Minibinder design against a Dyella phosphotransferase

The starting design was a 63-residue minibinder that laid four strands against a phosphotransferase from Dyella, or possibly one domain of that protein.

Starting design: MKRYKLELLKTEKFKKDGNIYTGKTYYYESDGKDNYYFIVYSYNDDKVYVYESDDKDDSPYNL

Target: MLALPQQIEAKQLYALIPHQGPMMLLDRVEAWDGAKIVCSATSHLDEHNPLKVNGRLSYIHVIEYGAQAAAIHLAINAVDTKTPMVGHKKLAPVATAYLAVTRNFSFEEGYLDAHPDTRLMLTSEVVLVGPRIYQYRVNGTINGKTVAEGTISLVTDDIED

The binder's first strand paired with a target strand, Y4 and L6 making backbone hydrogen bonds to target F107 and F105, while R3 formed salt bridges with target E108 and E149. L6, Y26, Y28 and Y37 covered a largely hydrophobic patch around target I60, I63 and F107. The third and fourth strands reached the target loops spanning P18 to M23 and P50 to V53.

All structures and outcomes here are predictions, with no binding experiments behind them. Each variant was compared with its parent, the best design up to that point. Residues belong to the binder unless marked as the target's.

Variant 1. Y4G+K5S+E52D was much less likely to bind, by the model, and had no reliable placement on the target. In the parent, Y4 lay against target F107 and E109 and hydrogen-bonded to both, K5 only grazed the target, and E52 rested on target V53. Glycine removes the ring and favors strands poorly, so Y4G is a plausible cause, though it was not tested alone.

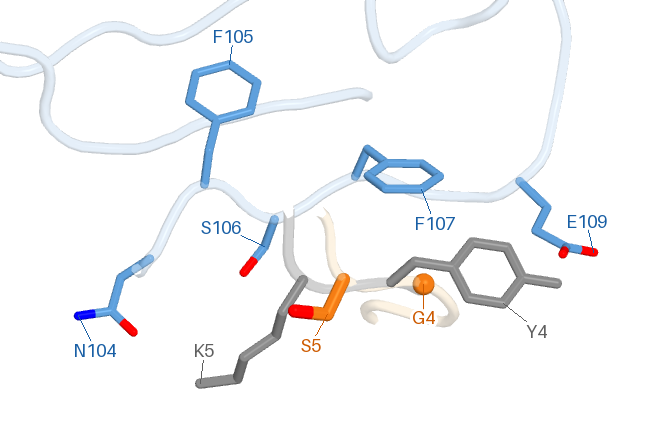
Y4G and K5S beside target F105, S106, F107 and E109, with old side chains in gray, new ones in orange and target residues in blue. The close-ups each come from a single predicted structure, whose polar contacts are dashed; some don't hold up in repeat predictions, and the text doesn't count them.

Variant 2. With K13V+Y28M+V50N, the predicted chance of binding fell sharply, and the model could not settle on a complex. Y28 had covered target I60 and F107, and V50 had met target L51 and V53, whereas K13 was peripheral. Trading a flat ring for a flexible chain and a valine for a polar amide may have weakened both hydrophobic contacts.

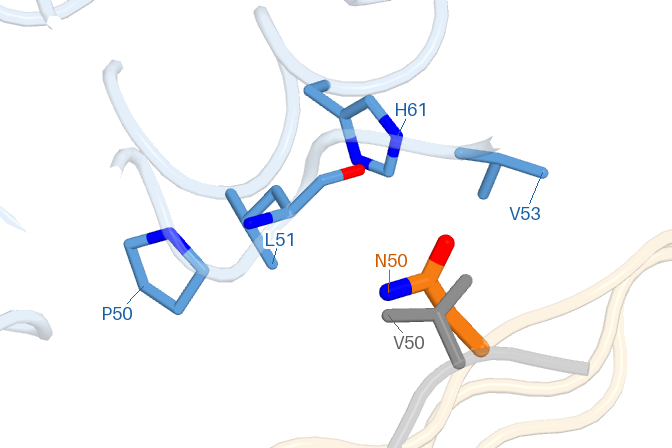
V50N with target P50, L51, V53 and H61.

Variant 3. Y28I+Y41W also came out far less likely to bind, with no dependable pose. Isoleucine kept position 28 hydrophobic, but may not replace a ring's broad contact with target I60 and F107. On the third strand, tryptophan added bulk where Y41 had fitted against target H19 and M23. Either change could have been responsible.

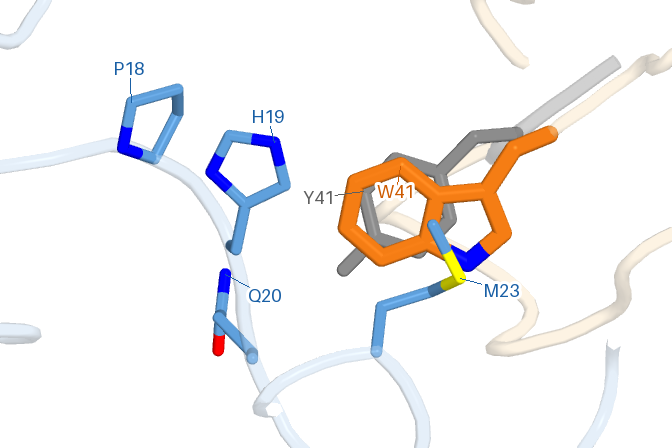
Y41W with target P18, H19, Q20 and M23.

Variant 4. The model rated E7D+L8V+K13E less likely to bind. L8 had touched target L99, A100 and T102, with a backbone hydrogen bond to the last, while the shorter valine only rested on T102. K24 also lost target L99, although L6 gained a backbone bond to target T102 and Y26 reached target I60. Positions 7 and 13 had contributed little contact, so reduced packing at position 8 is the likeliest explanation.

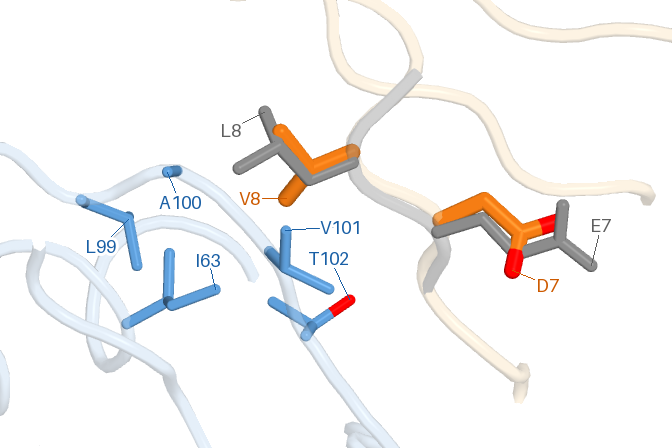
L8V and E7D near target L99, A100, V101 and T102.

Variant 5. Y37L+D46G was more likely to bind, by the model, and became the parent. Leucine kept the tyrosine's contacts with target I60 and H61, suggesting that this third-strand site needed no ring. G46 largely gave up the aspartate's contact with target Q20, while Y43 gained a backbone hydrogen bond to that residue. Removing the side chain may have let the loops settle together, but the two substitutions were not separated.

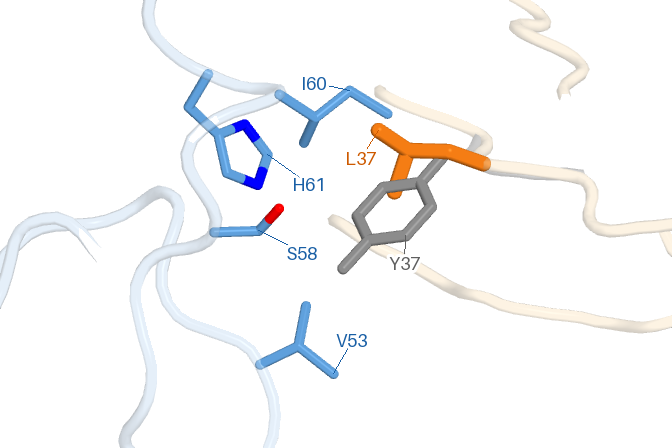
Y37L with target V53, S58, I60 and H61.

Variant 6. For Y28W+Y43K+E52Q, binding was predicted to be far less likely, and no trustworthy pose emerged. Tryptophan may have been too large for the space beside target I60 and F107. Lysine also replaced the Y43 ring that had lain on target P18, and glutamine altered the contact with target V53, so the cause remained uncertain.

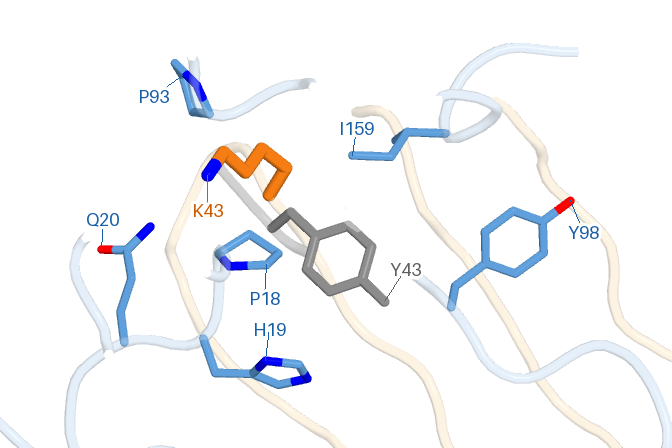
Y43K, laid onto the earlier design's pose, near target P18, H19, Q20 and Y98.

Variant 7. M1I+K13Y left the predicted chance of binding about level, and the parent was kept. Isoleucine lost the terminal methionine's contact with target E108. K13 had touched target Y98 and I159 in this parent, and tyrosine kept only the latter, while I39 gained target L51. These contacts at the rim appeared to matter little.

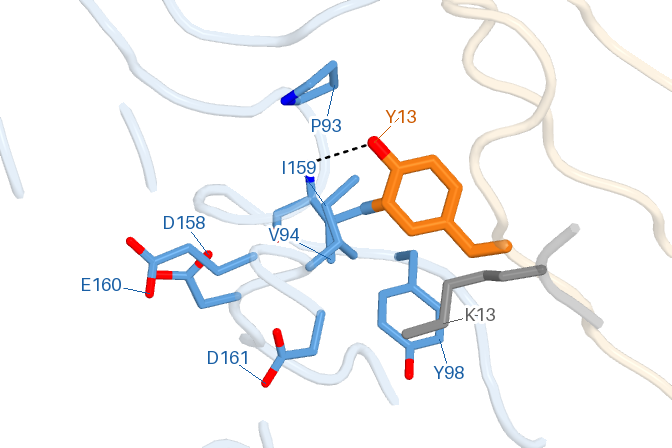
K13Y near target Y98, D158, I159 and E160.

Variant 8. K15R+Y28A was judged much less likely to bind and could not be placed with confidence. K15 had no lasting contact with the target, and arginine preserved its charge. That pointed to Y28A, since a methyl group cannot span target I60 and F107 as the ring did.

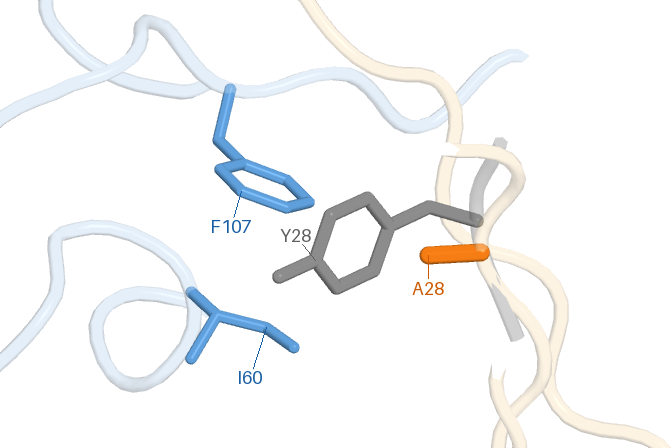
Y28A with target I60 and F107.

Variant 9. R3D+L6M made binding much less likely in the model, leaving no credible complex. Aspartate put a negative charge where arginine had paired with target E108 and E149, which would be expected to repel them. Methionine brought a longer, more flexible chain to the site where L6 met target I60, I63, F105 and F107, and may have added to the loss.

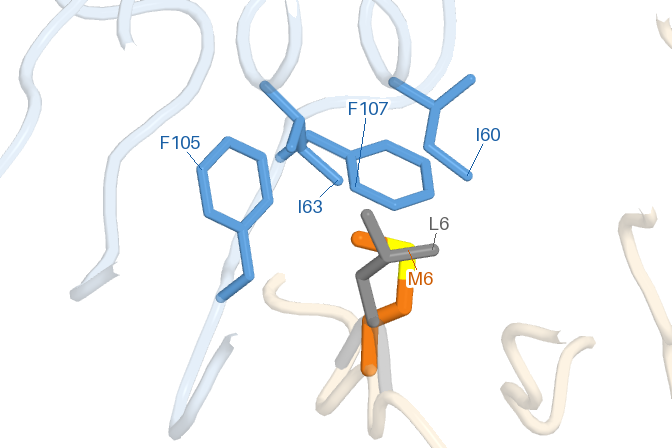
L6M with target I60, I63, F105 and F107.

Variant 10. R3M+L6I was likewise far less likely to bind, although the model still gave it a pose. I6 retained all of leucine's partners and the backbone bond to target F105. M3 lay along target S106, F107 and E108, but lost both salt bridges and the hydrogen bond to target S106. The missing charge is the more visible explanation, though isoleucine's shape could also have counted.

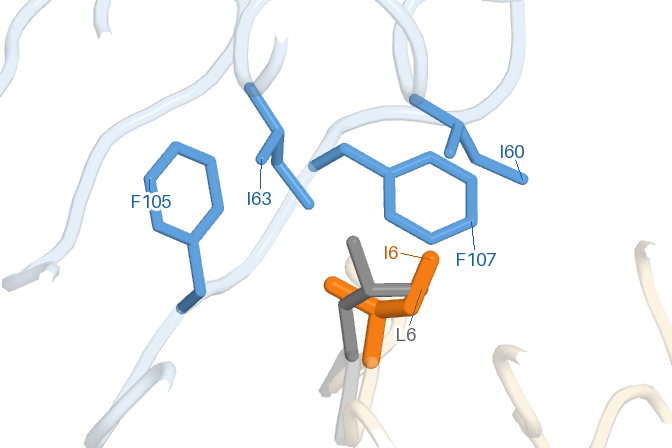
L6I with target I60, I63, F105 and F107.

Variant 11. Y4F+K5E was about as likely to bind as the parent, by the model, and was not adopted. Phenylalanine preserved the backbone bond to target F107 and the packing on target F107 and E109, losing only the hydroxyl's bond to the latter. The ring therefore seemed to matter more than its hydroxyl. Position 5 just brushed the target with either charge.

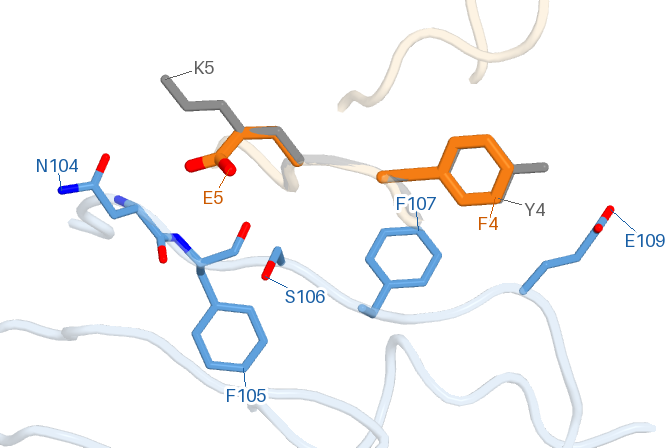
Y4F and K5E beside target N104, F105, S106, F107 and E109.

Variant 12. L6V+V50T raised the predicted likelihood of binding, and both substitutions were carried forward. Valine, a compact residue suited to strands, kept the four hydrophobic partners of L6 and its backbone bond. On the fourth strand, threonine kept valine's packing on target L51 and V53 and added a hydrogen bond to the backbone of target P50. I39 also gained target L51. The added bond may have helped, but neither substitution was tried alone.

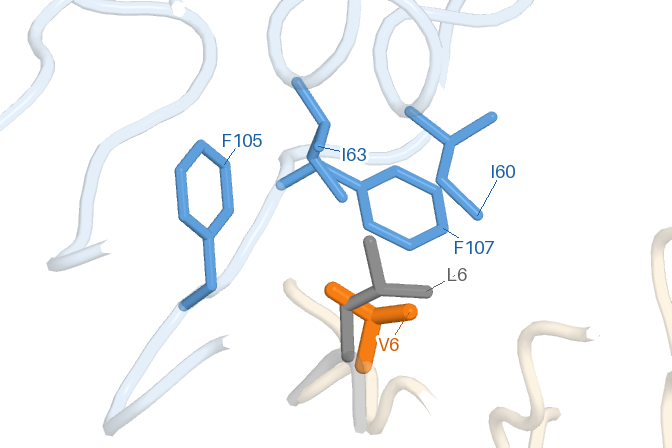
L6V with target I60, I63, F105 and F107.

Variant 13. K13N+Y43F made no real difference to the modelled chance of binding, so the parent stood. Asparagine gave up a salt bridge that K13 made with target D157 in this parent. F43 kept the contact with target P18 and the backbone bond to target Q20, and also touched target H19. The tyrosine hydroxyl again looked dispensable.

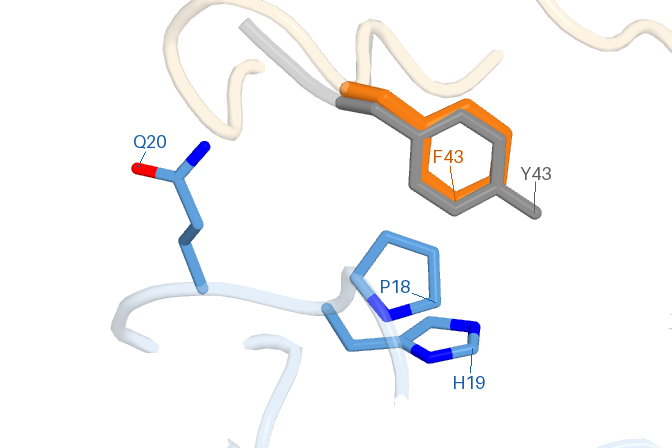
Y43F with target P18, H19 and Q20.

Variant 14. The model found M1S+N44D+E52I more likely to bind, and it took over as parent. M1 had no stable contact at this stage, whereas serine hydrogen-bonded to target E108. I52 rested on target V53 as glutamate had, plausibly offering it a better hydrophobic partner. Position 44, in a loop, only skimmed target Q20 before and after. How the gain divided among the three was unresolved.

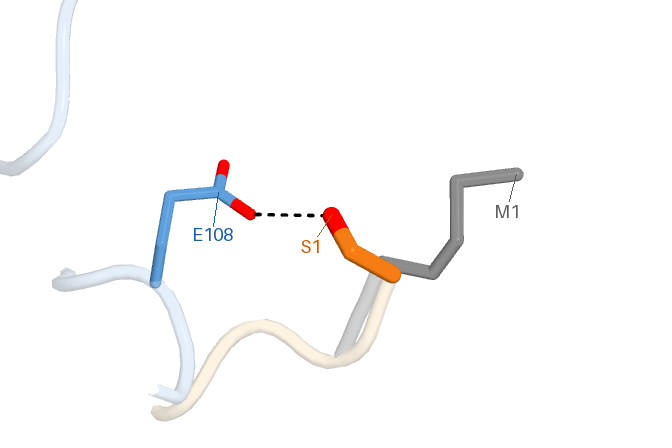
M1S with target E108.

Variant 15. R3K+S30K scarcely changed the predicted likelihood of binding and was not kept. K3 touched only target E108, losing arginine's salt bridges and its hydrogen bond to target S106, and K2 stopped packing against target E109. Position 30, previously out of contact, gained a salt bridge to target E109, which might have offset those losses.

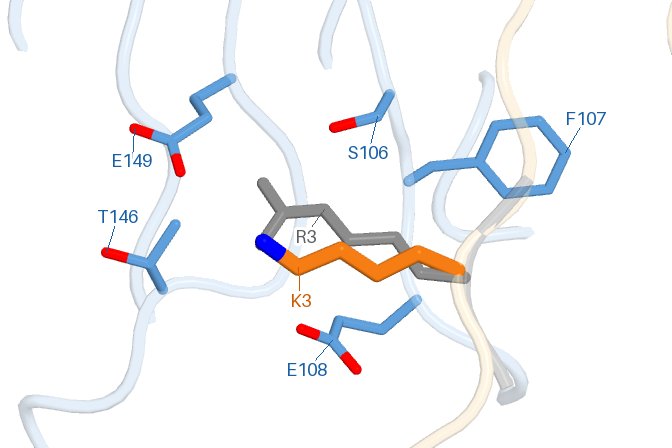
R3K with target S106, F107, E108 and E149.

Variant 16. With R3K+T11V, the modelled chance of binding again held steady, and the parent stayed. K3 made only glancing contacts, and valine lost threonine's packing on target Y98 and its hydrogen bond to the backbone of target L99. The contacts do not explain why these losses cost so little.

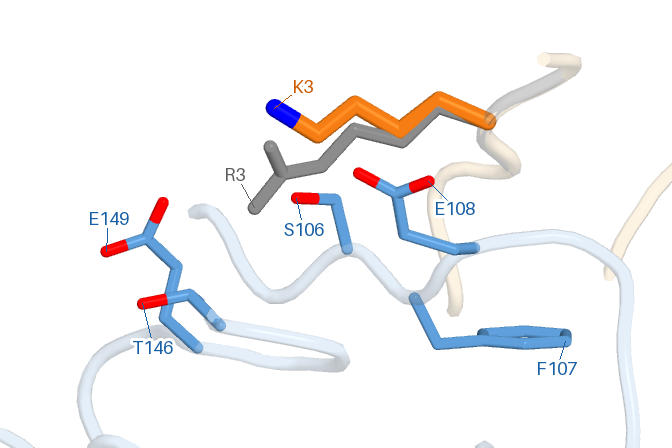
R3K near target S106, E108, T146 and E149.

Variant 17. R3K+K5N was neither more nor less likely to bind, by the model, and was set aside. Lysine again lacked arginine's salt bridges, position 5 remained marginal, and K24 lost target L99. Since lysine was tolerated where aspartate and methionine had accompanied large losses, a positive charge near target E108 and E149 may matter more than the exact bonds.

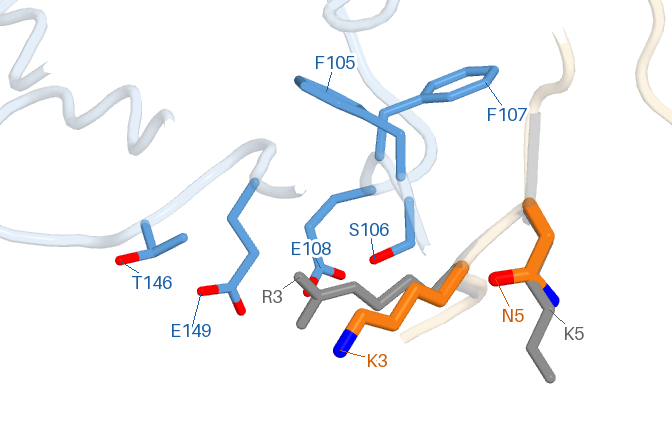
R3K and K5N near target F105, S106, E108 and E149.

Variant 18. K5Y+Y28S was predicted to be much less likely to bind. Y5 gained contact with target S106, but S28 lost target F107 and hardly reached target I60. The first strand's contacts shifted too, with R3 packing on target F107 instead of target E108 and E149. As position 5 had tolerated other changes, removal of the Y28 ring was the probable cause.

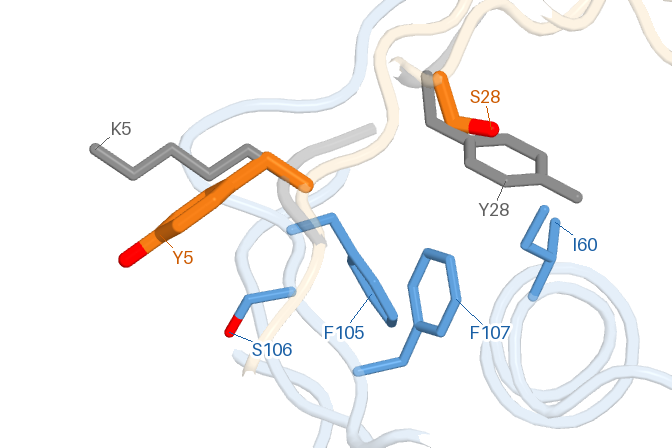
K5Y and Y28S with target I60, F105, S106 and F107.

The best design overall was variant 14, which carried M1S+L6V+Y37L+N44D+D46G+V50T+E52I relative to the start. By the model, it was far more likely to bind than the starting design, and its interface was confidently placed.

Final design: SKRYKVELLKTEKFKKDGNIYTGKTYYYESDGKDNYLFIVYSYDDGKVYTYISDDKDDSPYNL

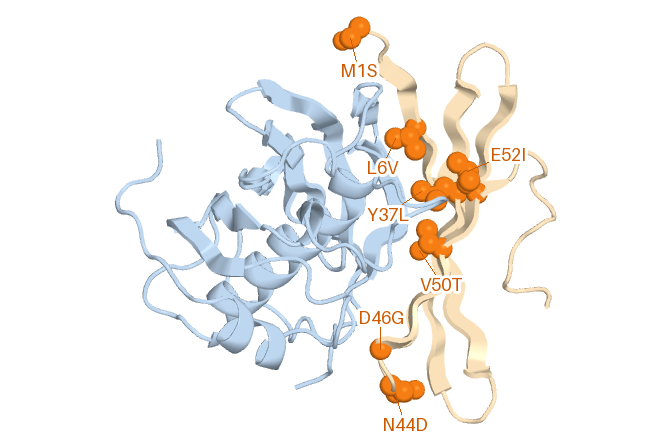
The final complex, with the target in pale blue, the binder in pale orange and side chains that differ from the start as orange spheres.

For this target, the predictions favored a first strand paired with target F105 and F107, with hydrophobic cover over target I60, I63 and F107. Tyrosine at position 28 appeared central, as every variant replacing it, whether with methionine, isoleucine, tryptophan, alanine or serine, fared far worse, though always alongside other substitutions. The better designs had an aromatic ring at position 4, valine at 6, leucine at 8 and 37, and arginine or lysine at 3, facing the acidic target E108 and E149.

Along the target's loops, the predictions favored keeping rings at positions 41 and 43, with glycine at 46, threonine at 50 for both packing and a hydrogen bond, and isoleucine at 52. Serine at 1 could bond to target E108, while positions 5 and 13 were fairly permissive. The changes to avoid, by the model, were replacing Y28, removing the positive charge at 3 and, less certainly, putting glycine at 4, shortening L8 or placing asparagine at 50.